# Shaping a minibinder against a DUF695 domain-containing protein

A proline sat in a loop of our target site, with a glutamate on one side and a leucine on the other. Its rigid ring offered a small nonpolar surface in a neighbourhood rich in acidic side chains. The target was a DUF695 domain-containing protein from Streptomycetaceae, possibly just one domain of it, and the binder was an 82-residue miniprotein.

Target sequence: MICRVATWIDGTDFARYALVPEELLPMWEGTEADAVIDEYVSVLRLAGRDVLTLGAEPLPVTWLAEPLAFARWCHADDDTGLLSAVRAAMPADGWEDVVSVELGGRYVLADAAYEAERIVDSLRSTQQPVEALRVELPPRRYHVQSLTIDPDPETRFMLDRLLPE

Starting binder: GGFMTPEQFKKFLIGALISLYAVLKKKGNPDAELAAALIDRLENIDLDELTDEELQEIIDLHKKHEYDEQTVHVIEFYMFRR

The predicted pose of the binder on its target:
């Protein structure tokens, strides 16, 4: 039996994840399936705050707090080498600039279509599947950069890092 | 293996087609209806009922519209490694 080292959301019904400010969850209504979000990474507005979204691949996702990066699971036998591979990728030349965004404080990462009640229920539950992840960030502007890595021929992860500006 | 369970892969396929549908609908491209039909098909079957020919149809639709390369890669890897 192969266990996962990180905590993963196993995918998204809408093909996107949203990073919602935790204090604004009571007003978060989710996005509709035909919303105009057709970029890989984009920014929505909620009550004067930015909501970062991650798409367009509805792959399992995790948050890695130490390198400040999201990882999506394209294919791998397990995730035991994930953190080491992400650390090795940090100095790489191939990071693609995507967007700049102001973030700070506590967030919840979840399927972009999920409304507040479903997200809150997931955060309170210890049952599988995990449908929400807590993310905490120092307040500042972040440069969002993307990179796909292949640590070996059988392994691929897609990364989105938050680089302080 | 450690790739995706059949349930995870079905969810991936549906989500990928929803993303393609949204892009095609925004452009006014009639292939949006092909994406919608594939989504409906997937929602009404178990994954083991999906044929290699149907998987290739999903690949071909993504390739036709160049949206997107990573989705095609994941599907092709699944077909190779399963």
């Amino acid at each position: 039996m192969i266990c996962r080292v990180a905590t993963w959301i196993d995918g998204t019904d809408f093909a996107r994840y949203a990073l919602v400010p935790e204090e604004l969850l009571p007003m978060w209504e989710g996005t509709e399936a035909d919303a105009v979000i057709d970029e890989y990474v984009s920014v929505l507005r909620l009550a004067g705050r930015d909501v970062l979204t991650l798409g367009a691949e509805p792959l399992p996702v995790t948050w890695l707090a130490e390198p400040l990066a999201f990882a999506r699971w394209c294919h791998a036998d397990d995730d035991t080498g994930l953190l080491s591979a992400v650390r090795a990728a940090m100095p790489a030349d191939g990071w693609e600039d995507v967007v700049s965004v102001e973030l700070g404080g506590r967030y919840v990462l979840a399927d972009a279509a999920y409304e507040a009640e479903r997200i809150v229920d997931s955060l309170r539950s210890t049952q599988q599947p995990v449908e929400a992840l807590r993310v905490e960030l120092p307040p500042r502007r972040y440069h969002v950069q993307s990179l796909t890595i292949d640590p070996d021929p059988e392994t691929r992860f897609m990364l989105d890092r938050l680089l302080p500006e | 293996g450690g790739f995706m369970t059949p349930e995870q892969f079905k969810k991936f396929l549906i989500g990928a087609l929803i993303s393609l549908y949204a892009v095609l609908k925004k452009k006014g491209n009639p292939d949006a209806e092909l994406a919608a039909a594939l989504i409906d098909r997937l929602e009404n079957i178990d994954l083991d009922e999906l044929t290699d020919e149907e998987l290739q149809e999903i690949i071909d639709l993504h390739k036709k519209h160049e949206y997107d390369e990573q989705t095609v890669h994941v599907i092709e890897f699944y077909m190779f490694r399963r």

Every structure and outcome here came from a structural model, so take them as plausible predictions that no experiment has checked. In each round, the binder was mutated and compared with the running best.

## Round 1: Asp68 to Gly

We began with Asp68 to Gly, in a binder loop, and got a far better predicted binder. The aspartate had pressed against the target's Glu57, putting two negative charges together. Glycine only grazed that residue, and binder residues Glu69, Gln70 and Thr71 all gained backbone hydrogen bonds to it. Less repulsion, along with glycine's small size and flexibility, probably let the start of helix 4 settle there. This became the running best.

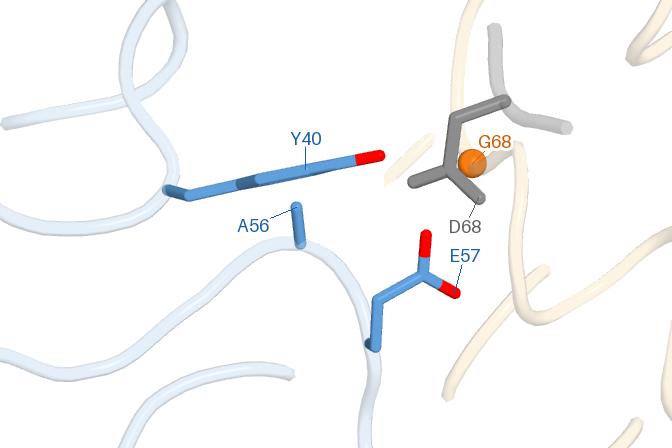
Asp68 to Gly, with the old side chain in gray, the new residue in orange, and target residues Tyr40, Ala56 and Glu57 in blue. Only one of the repeated predictions is pictured each time, with dashes for its possible hydrogen bonds; the discussion ignores those that don't recur across predictions.

## Round 2: Tyr67 to Phe and Phe77 to Gln

Tyr67 to Phe in the loop and Phe77 to Gln in helix 4 were together predicted to be harmless. Phe67 still lay against the target's Ala56 and also reached its Asp38, while Gln77 let go of target residues His75 and Glu154. Binder residues Ser19 and Lys26 gained hydrogen bonds to the target's backbone. Gains may have offset losses, and neither mutation was kept.

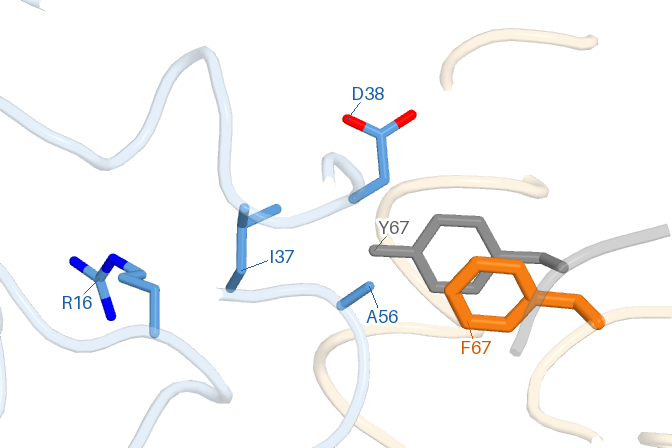
Tyr67 to Phe, with target residues Arg16, Ile37, Asp38 and Ala56.

## Round 3: Glu69 to Val and Phe77 to Leu

With Glu69 to Val and Phe77 to Leu, both in helix 4, the design ranked lower. Val69 preserved the backbone hydrogen bond to the target's Glu57. Leu77 stayed on the target's His75 but no longer reached its Glu154. Either mutation could have been responsible, and both were dropped.

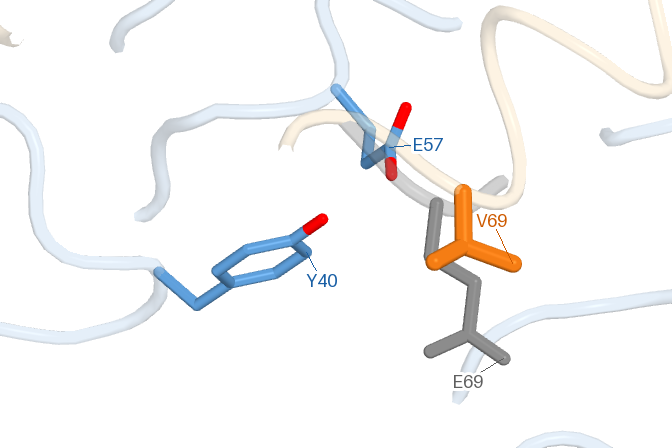
Glu69 to Val, beside target residues Tyr40 and Glu57.

## Round 4: Val74 to Glu

Val74 to Glu, in helix 4, weakened predicted binding. Valine had rested on the target's Cys74. Glutamate kept that contact and added a hydrogen bond to the target's His75, but the binder's His73 lost its own bond to that histidine and its packing against the target's Arg156. A longer, charged side chain apparently unsettled its neighbours, so valine stayed.

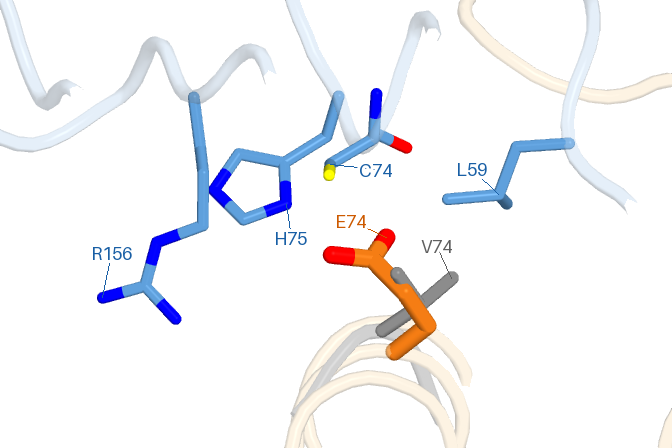
Val74 to Glu, among target residues Leu59, Cys74, His75 and Arg156.

## Round 5: Gly68 to Tyr and His73 to Asp

Gly68 to Tyr in the loop, paired with His73 to Asp in helix 4, came out far behind in the prediction. Tyrosine lay against the target's Ala56 and Glu57, where glycine had taken up almost no room. Asp73 kept a hydrogen bond to the target's His75 and formed a salt bridge with its Arg156. Bulk in the loop was a plausible cause, although the pair could not settle that. Both mutations were discarded.

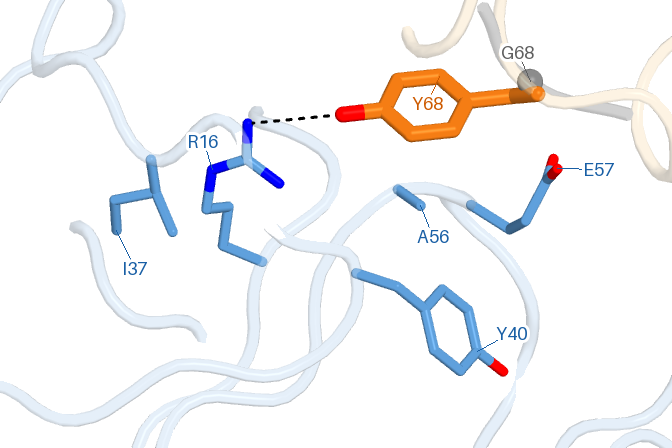
Gly68 to Tyr, with target residues including Tyr40, Ala56 and Glu57.

## Round 6: Ile18 to Trp

Ile18 to Trp, in helix 1, left predicted binding about the same. Isoleucine had only brushed the target's Asp13 and Phe14, whereas tryptophan settled against that phenylalanine. The binder's Ala22 also met the target's Val36. The extra contact brought no clear advantage, and the running best stood.

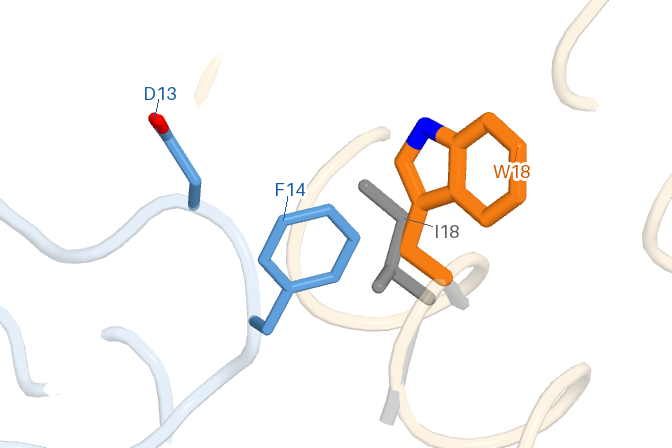
Ile18 to Trp, near target residues Asp13 and Phe14.

## Round 7: Phe3 to Asn and Gly15 to Ala

Phe3 to Asn in the opening loop, with Gly15 to Ala in helix 1, came out ahead in the prediction. Phenylalanine had covered a target patch including Arg4, Trp8 and Trp73, which asparagine largely left. Alanine, meanwhile, fitted against the target's Asp13 and Pro58, and binder residues Ser19 and Tyr67 gained hydrogen bonds to the backbone of the target's Ala56.

Alanine favors helices more than glycine does and may have filled a small gap, but neither mutation was tested alone. Both entered the running best.

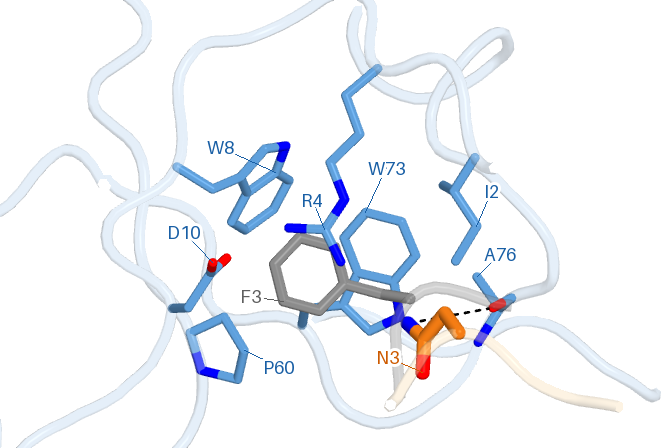
Phe3 to Asn, with target residues including Arg4, Trp8, Asp10, Pro60 and Trp73.

## Round 8: Phe80 to Arg

Phe80 to Arg, in helix 4, was predicted to be helpful. Phenylalanine had found no lasting partner on the target, while arginine formed a salt bridge with the target's Glu154. A long, positively charged side chain seemed well suited to this acidic part of the site, and it was carried forward.

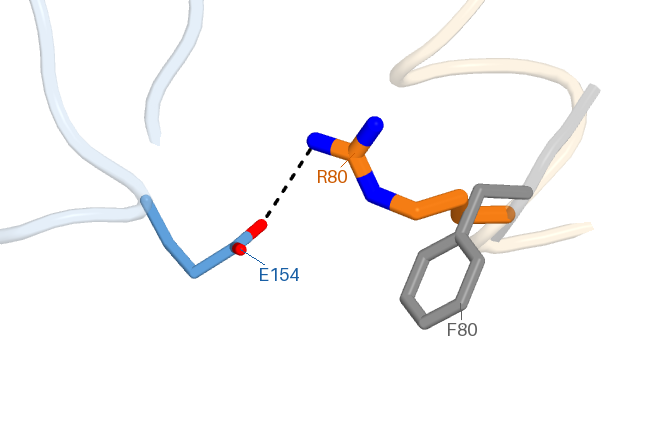
Phe80 to Arg, with the target's Glu154.

## Round 9: Arg81 to Ala

Next door, Arg81 to Ala made a poorer predicted binder. Arginine had formed salt bridges with both Asp77 and Glu154 of the target, and alanine reached neither. The binder's Phe77 also slipped off the target's Ala76. The lost charge pairing was the likely cost, so arginine stayed.

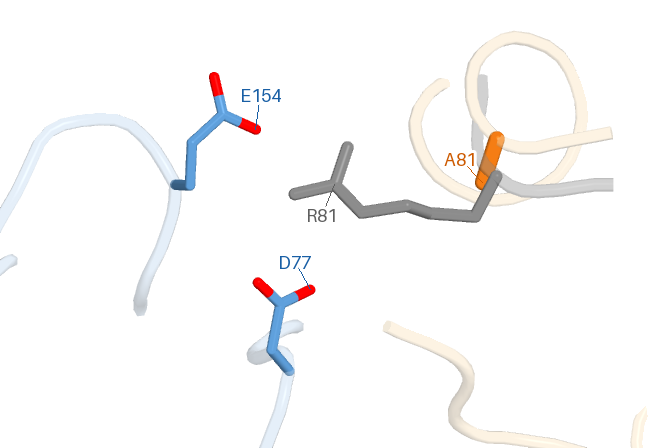
Arg81 to Ala, with target residues Asp77 and Glu154.

## Round 10: Gln70 to Asn

Gln70 to Asn, early in helix 4, ranked about level with the running best. The shorter amide lost touch with the target's Met158, but still lay against its Glu57, Leu59 and Cys74. It also kept a hydrogen bond to the target's Arg156 and added another to Glu57. Either amide seemed able to serve, and glutamine was retained.

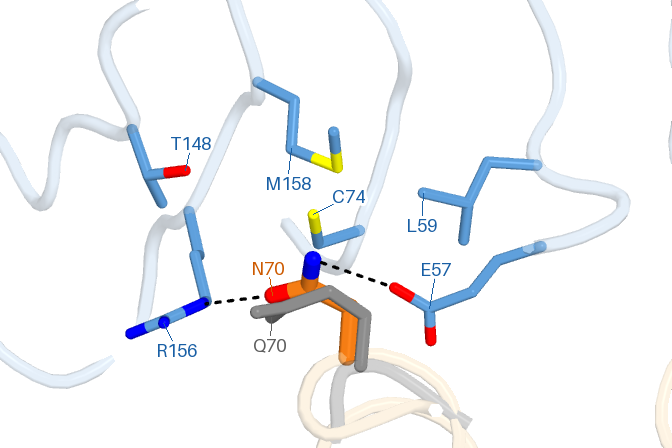
Gln70 to Asn, among target residues including Glu57, Leu59, Cys74, Arg156 and Met158.

## Round 11: Phe12 to Tyr

Phe12 to Tyr, in helix 1, was predicted to be harmless. Both rings rested on the target's Pro58 and Leu59, and the added hydroxyl found no hydrogen bond across the interface. The shared aromatic ring presumably did the work on this nonpolar patch. The running best kept phenylalanine.

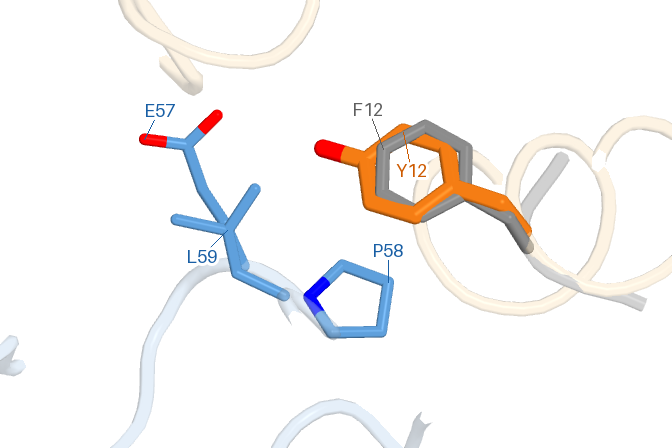
Phe12 to Tyr, beside target residues Glu57, Pro58 and Leu59.

## Round 12: Ala16 to Leu

After Ala16 to Leu, in helix 1, predicted binding was far weaker. Both side chains touched the target's Pro58, but with leucine, binder residues Ser19 and Tyr67 lost their hydrogen bonds to the target's Ala56. The salt bridge between the binder's Glu69 and the target's Arg156 also went. The larger side chain probably wedged the helix out of position, and alanine stayed.

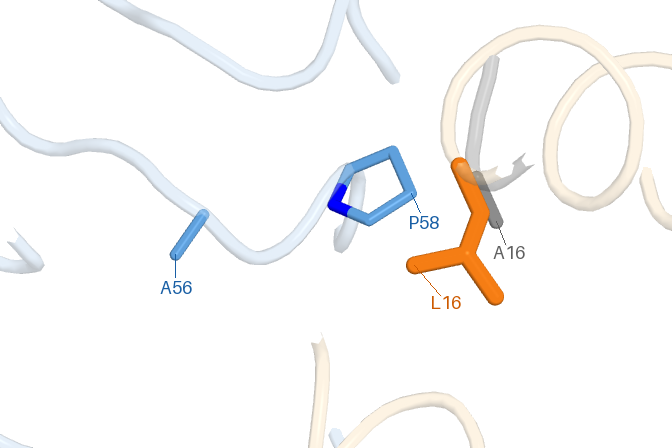
Ala16 to Leu, with target residues Ala56 and Pro58.

## Round 13: Phe77 to Tyr

Phe77 to Tyr, in helix 4, made little difference to predicted binding. The ring remained against the target's His75 and Ala76, and tyrosine added hydrogen bonds to the target's Asp77. However, binder residues Glu69 and His73 lost their polar links to the target's Arg156, which may have cancelled any benefit. The mutation was not kept.

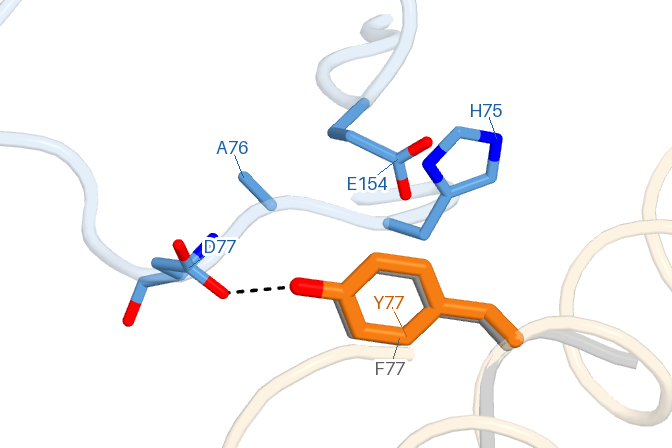
Phe77 to Tyr, with target residues His75, Ala76, Asp77 and Glu154.

## Round 14: Gly68 to Phe

Back in the loop, Gly68 to Phe ranked far lower. The ring leaned on the target's Ala56, while the binder's Tyr67 lost its hydrogen bond to that residue and the binder's Gln70 came away from the target's Leu59. Phenylalanine carries no charge, so repulsion could not explain this result. Taken with the aspartate and tyrosine variants, it suggested a need for glycine's compactness or backbone freedom. Glycine remained.

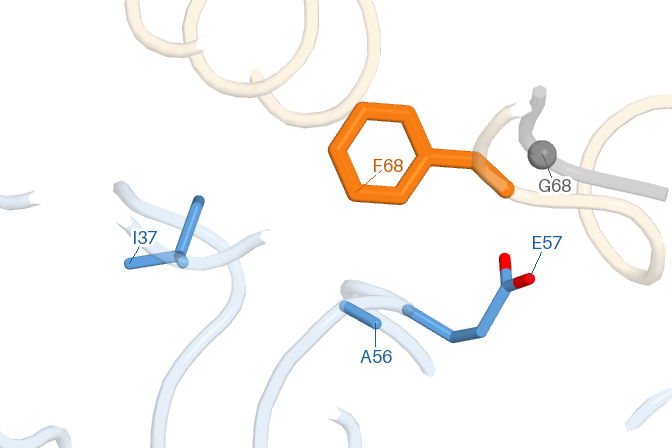
Gly68 to Phe, near target residues Ile37, Ala56 and Glu57.

## Round 15: His73 to Gln

His73 to Gln, in helix 4, came out about even in the prediction. Glutamine sat against the target's His75, as histidine had, but gave up the hydrogen bond to the target's Arg156. That particular bond therefore looked dispensable. The running best was unchanged.

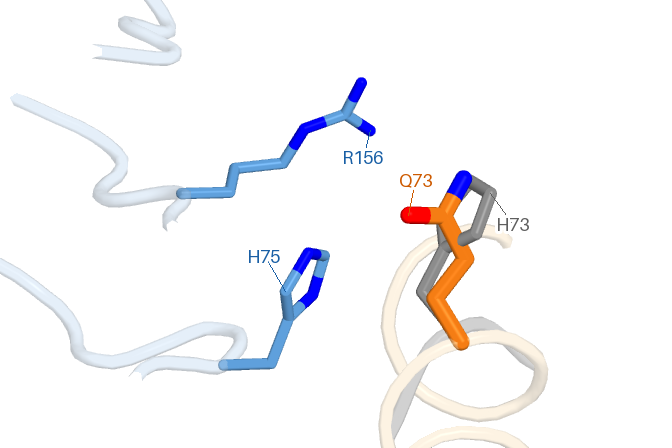
His73 to Gln, with target residues His75 and Arg156.

## Round 16: Asn3 to Met and Ala16 to Leu

Asn3 to Met in the opening loop, combined with Ala16 to Leu in helix 1, was predicted to be very harmful. Methionine made firmer contact than asparagine with the target's Arg4 and Trp73. Leucine again met the target's Pro58, and the same hydrogen bonds and salt bridge vanished as in round 12. Since leucine alone had caused a large setback, it was the likely cause here. Neither mutation was retained.

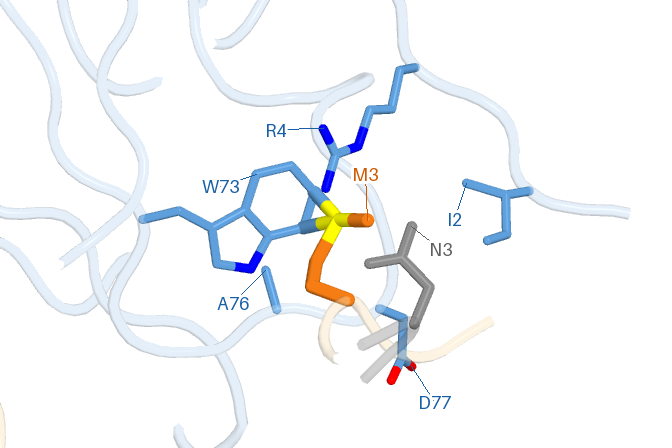
Asn3 to Met, with target residues including Arg4, Trp73 and Asp77.

## Round 17: Ala15 to Ser

Ala15 to Ser, in the binder's helix 1, gave a comparable predicted binder. Serine preserved the contacts with the target's Asp13 and Pro58, and added hydrogen bonds to the target's backbone at Thr12, Asp13 and Ala15. Those bonds may only have repaid the cost of taking a hydroxyl out of water. The binder kept its alanine.

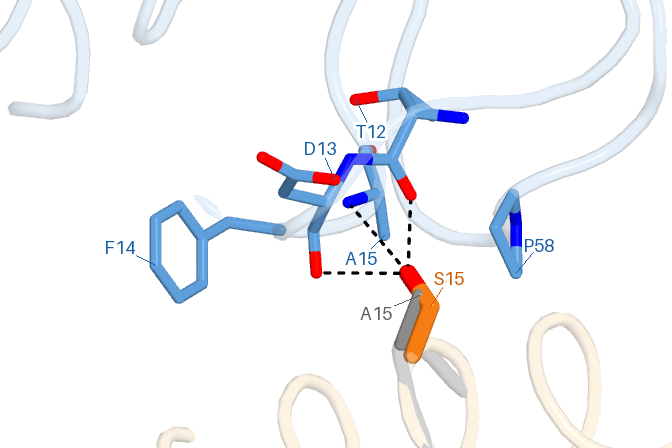
The binder's Ala15 to Ser, with target residues Thr12, Asp13, Phe14, Ala15 and Pro58.

## Round 18: Phe77 to Ala

Phe77 to Ala, in helix 4, was predicted to be harmful. Removing the ring ended its contacts with the target's His75, Ala76 and Asp77, and the binder's Arg81 lost its salt bridge to the target's Glu154. That indirect loss may have mattered, because glutamine had also given up the ring's contacts in round 2, alongside another mutation, without an overall penalty. Phenylalanine stayed.

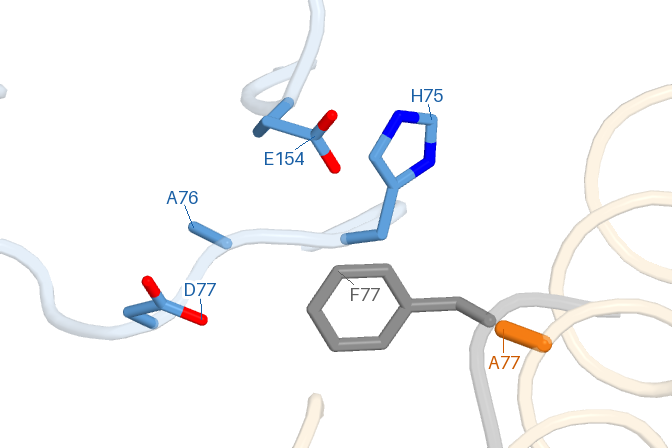
Phe77 to Ala, with target residues His75, Ala76, Asp77 and Glu154.

## What this target wanted from a binder

The overall best was the design from round 8, a far better predicted binder than the start, with a confidently modelled interface. It carried Phe3 to Asn, Gly15 to Ala, Asp68 to Gly and Phe80 to Arg.

Final binder: GGNMTPEQFKKFLIAALISLYAVLKKKGNPDAELAAALIDRLENIDLDELTDEELQEIIDLHKKHEYGEQTVHVIEFYMRRR

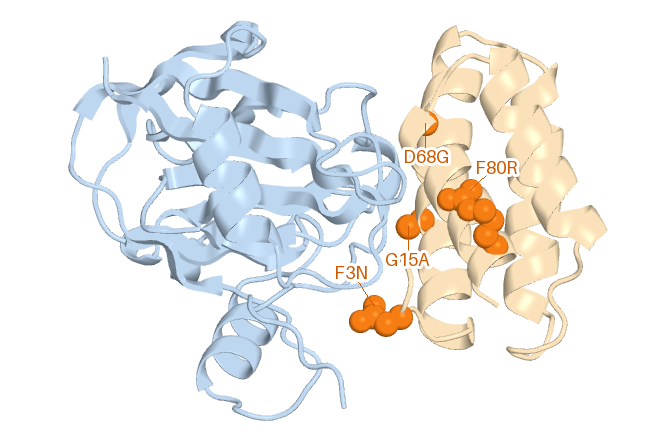
The whole final complex, with the target in pale blue, the binder in pale orange and the side chains that differ from the start as orange spheres.

Around the target's loop from Ala56 to Leu59, the predictions favored a close fit made with small binder residues: glycine at 68, alanine at 16, and alanine or serine at 15. Beside them, phenylalanine or tyrosine at 12 covered the target's Pro58 and Leu59. Binder residues Ser19, Tyr67 and Thr71, with either amide at 70, supplied hydrogen bonds to the same loop.

Along the binder's helix 4, they favored valine over glutamate at 74, an aromatic ring over alanine at 77, and arginines at 80 and 81 facing the acidic patch formed by the target's Asp77 and Glu154. Binder position 18 tolerated tryptophan, and 73 tolerated glutamine.

Above all, the predictions argued against bulk at binder positions 16 and 68, and against an aspartate at 68 beside the target's Glu57.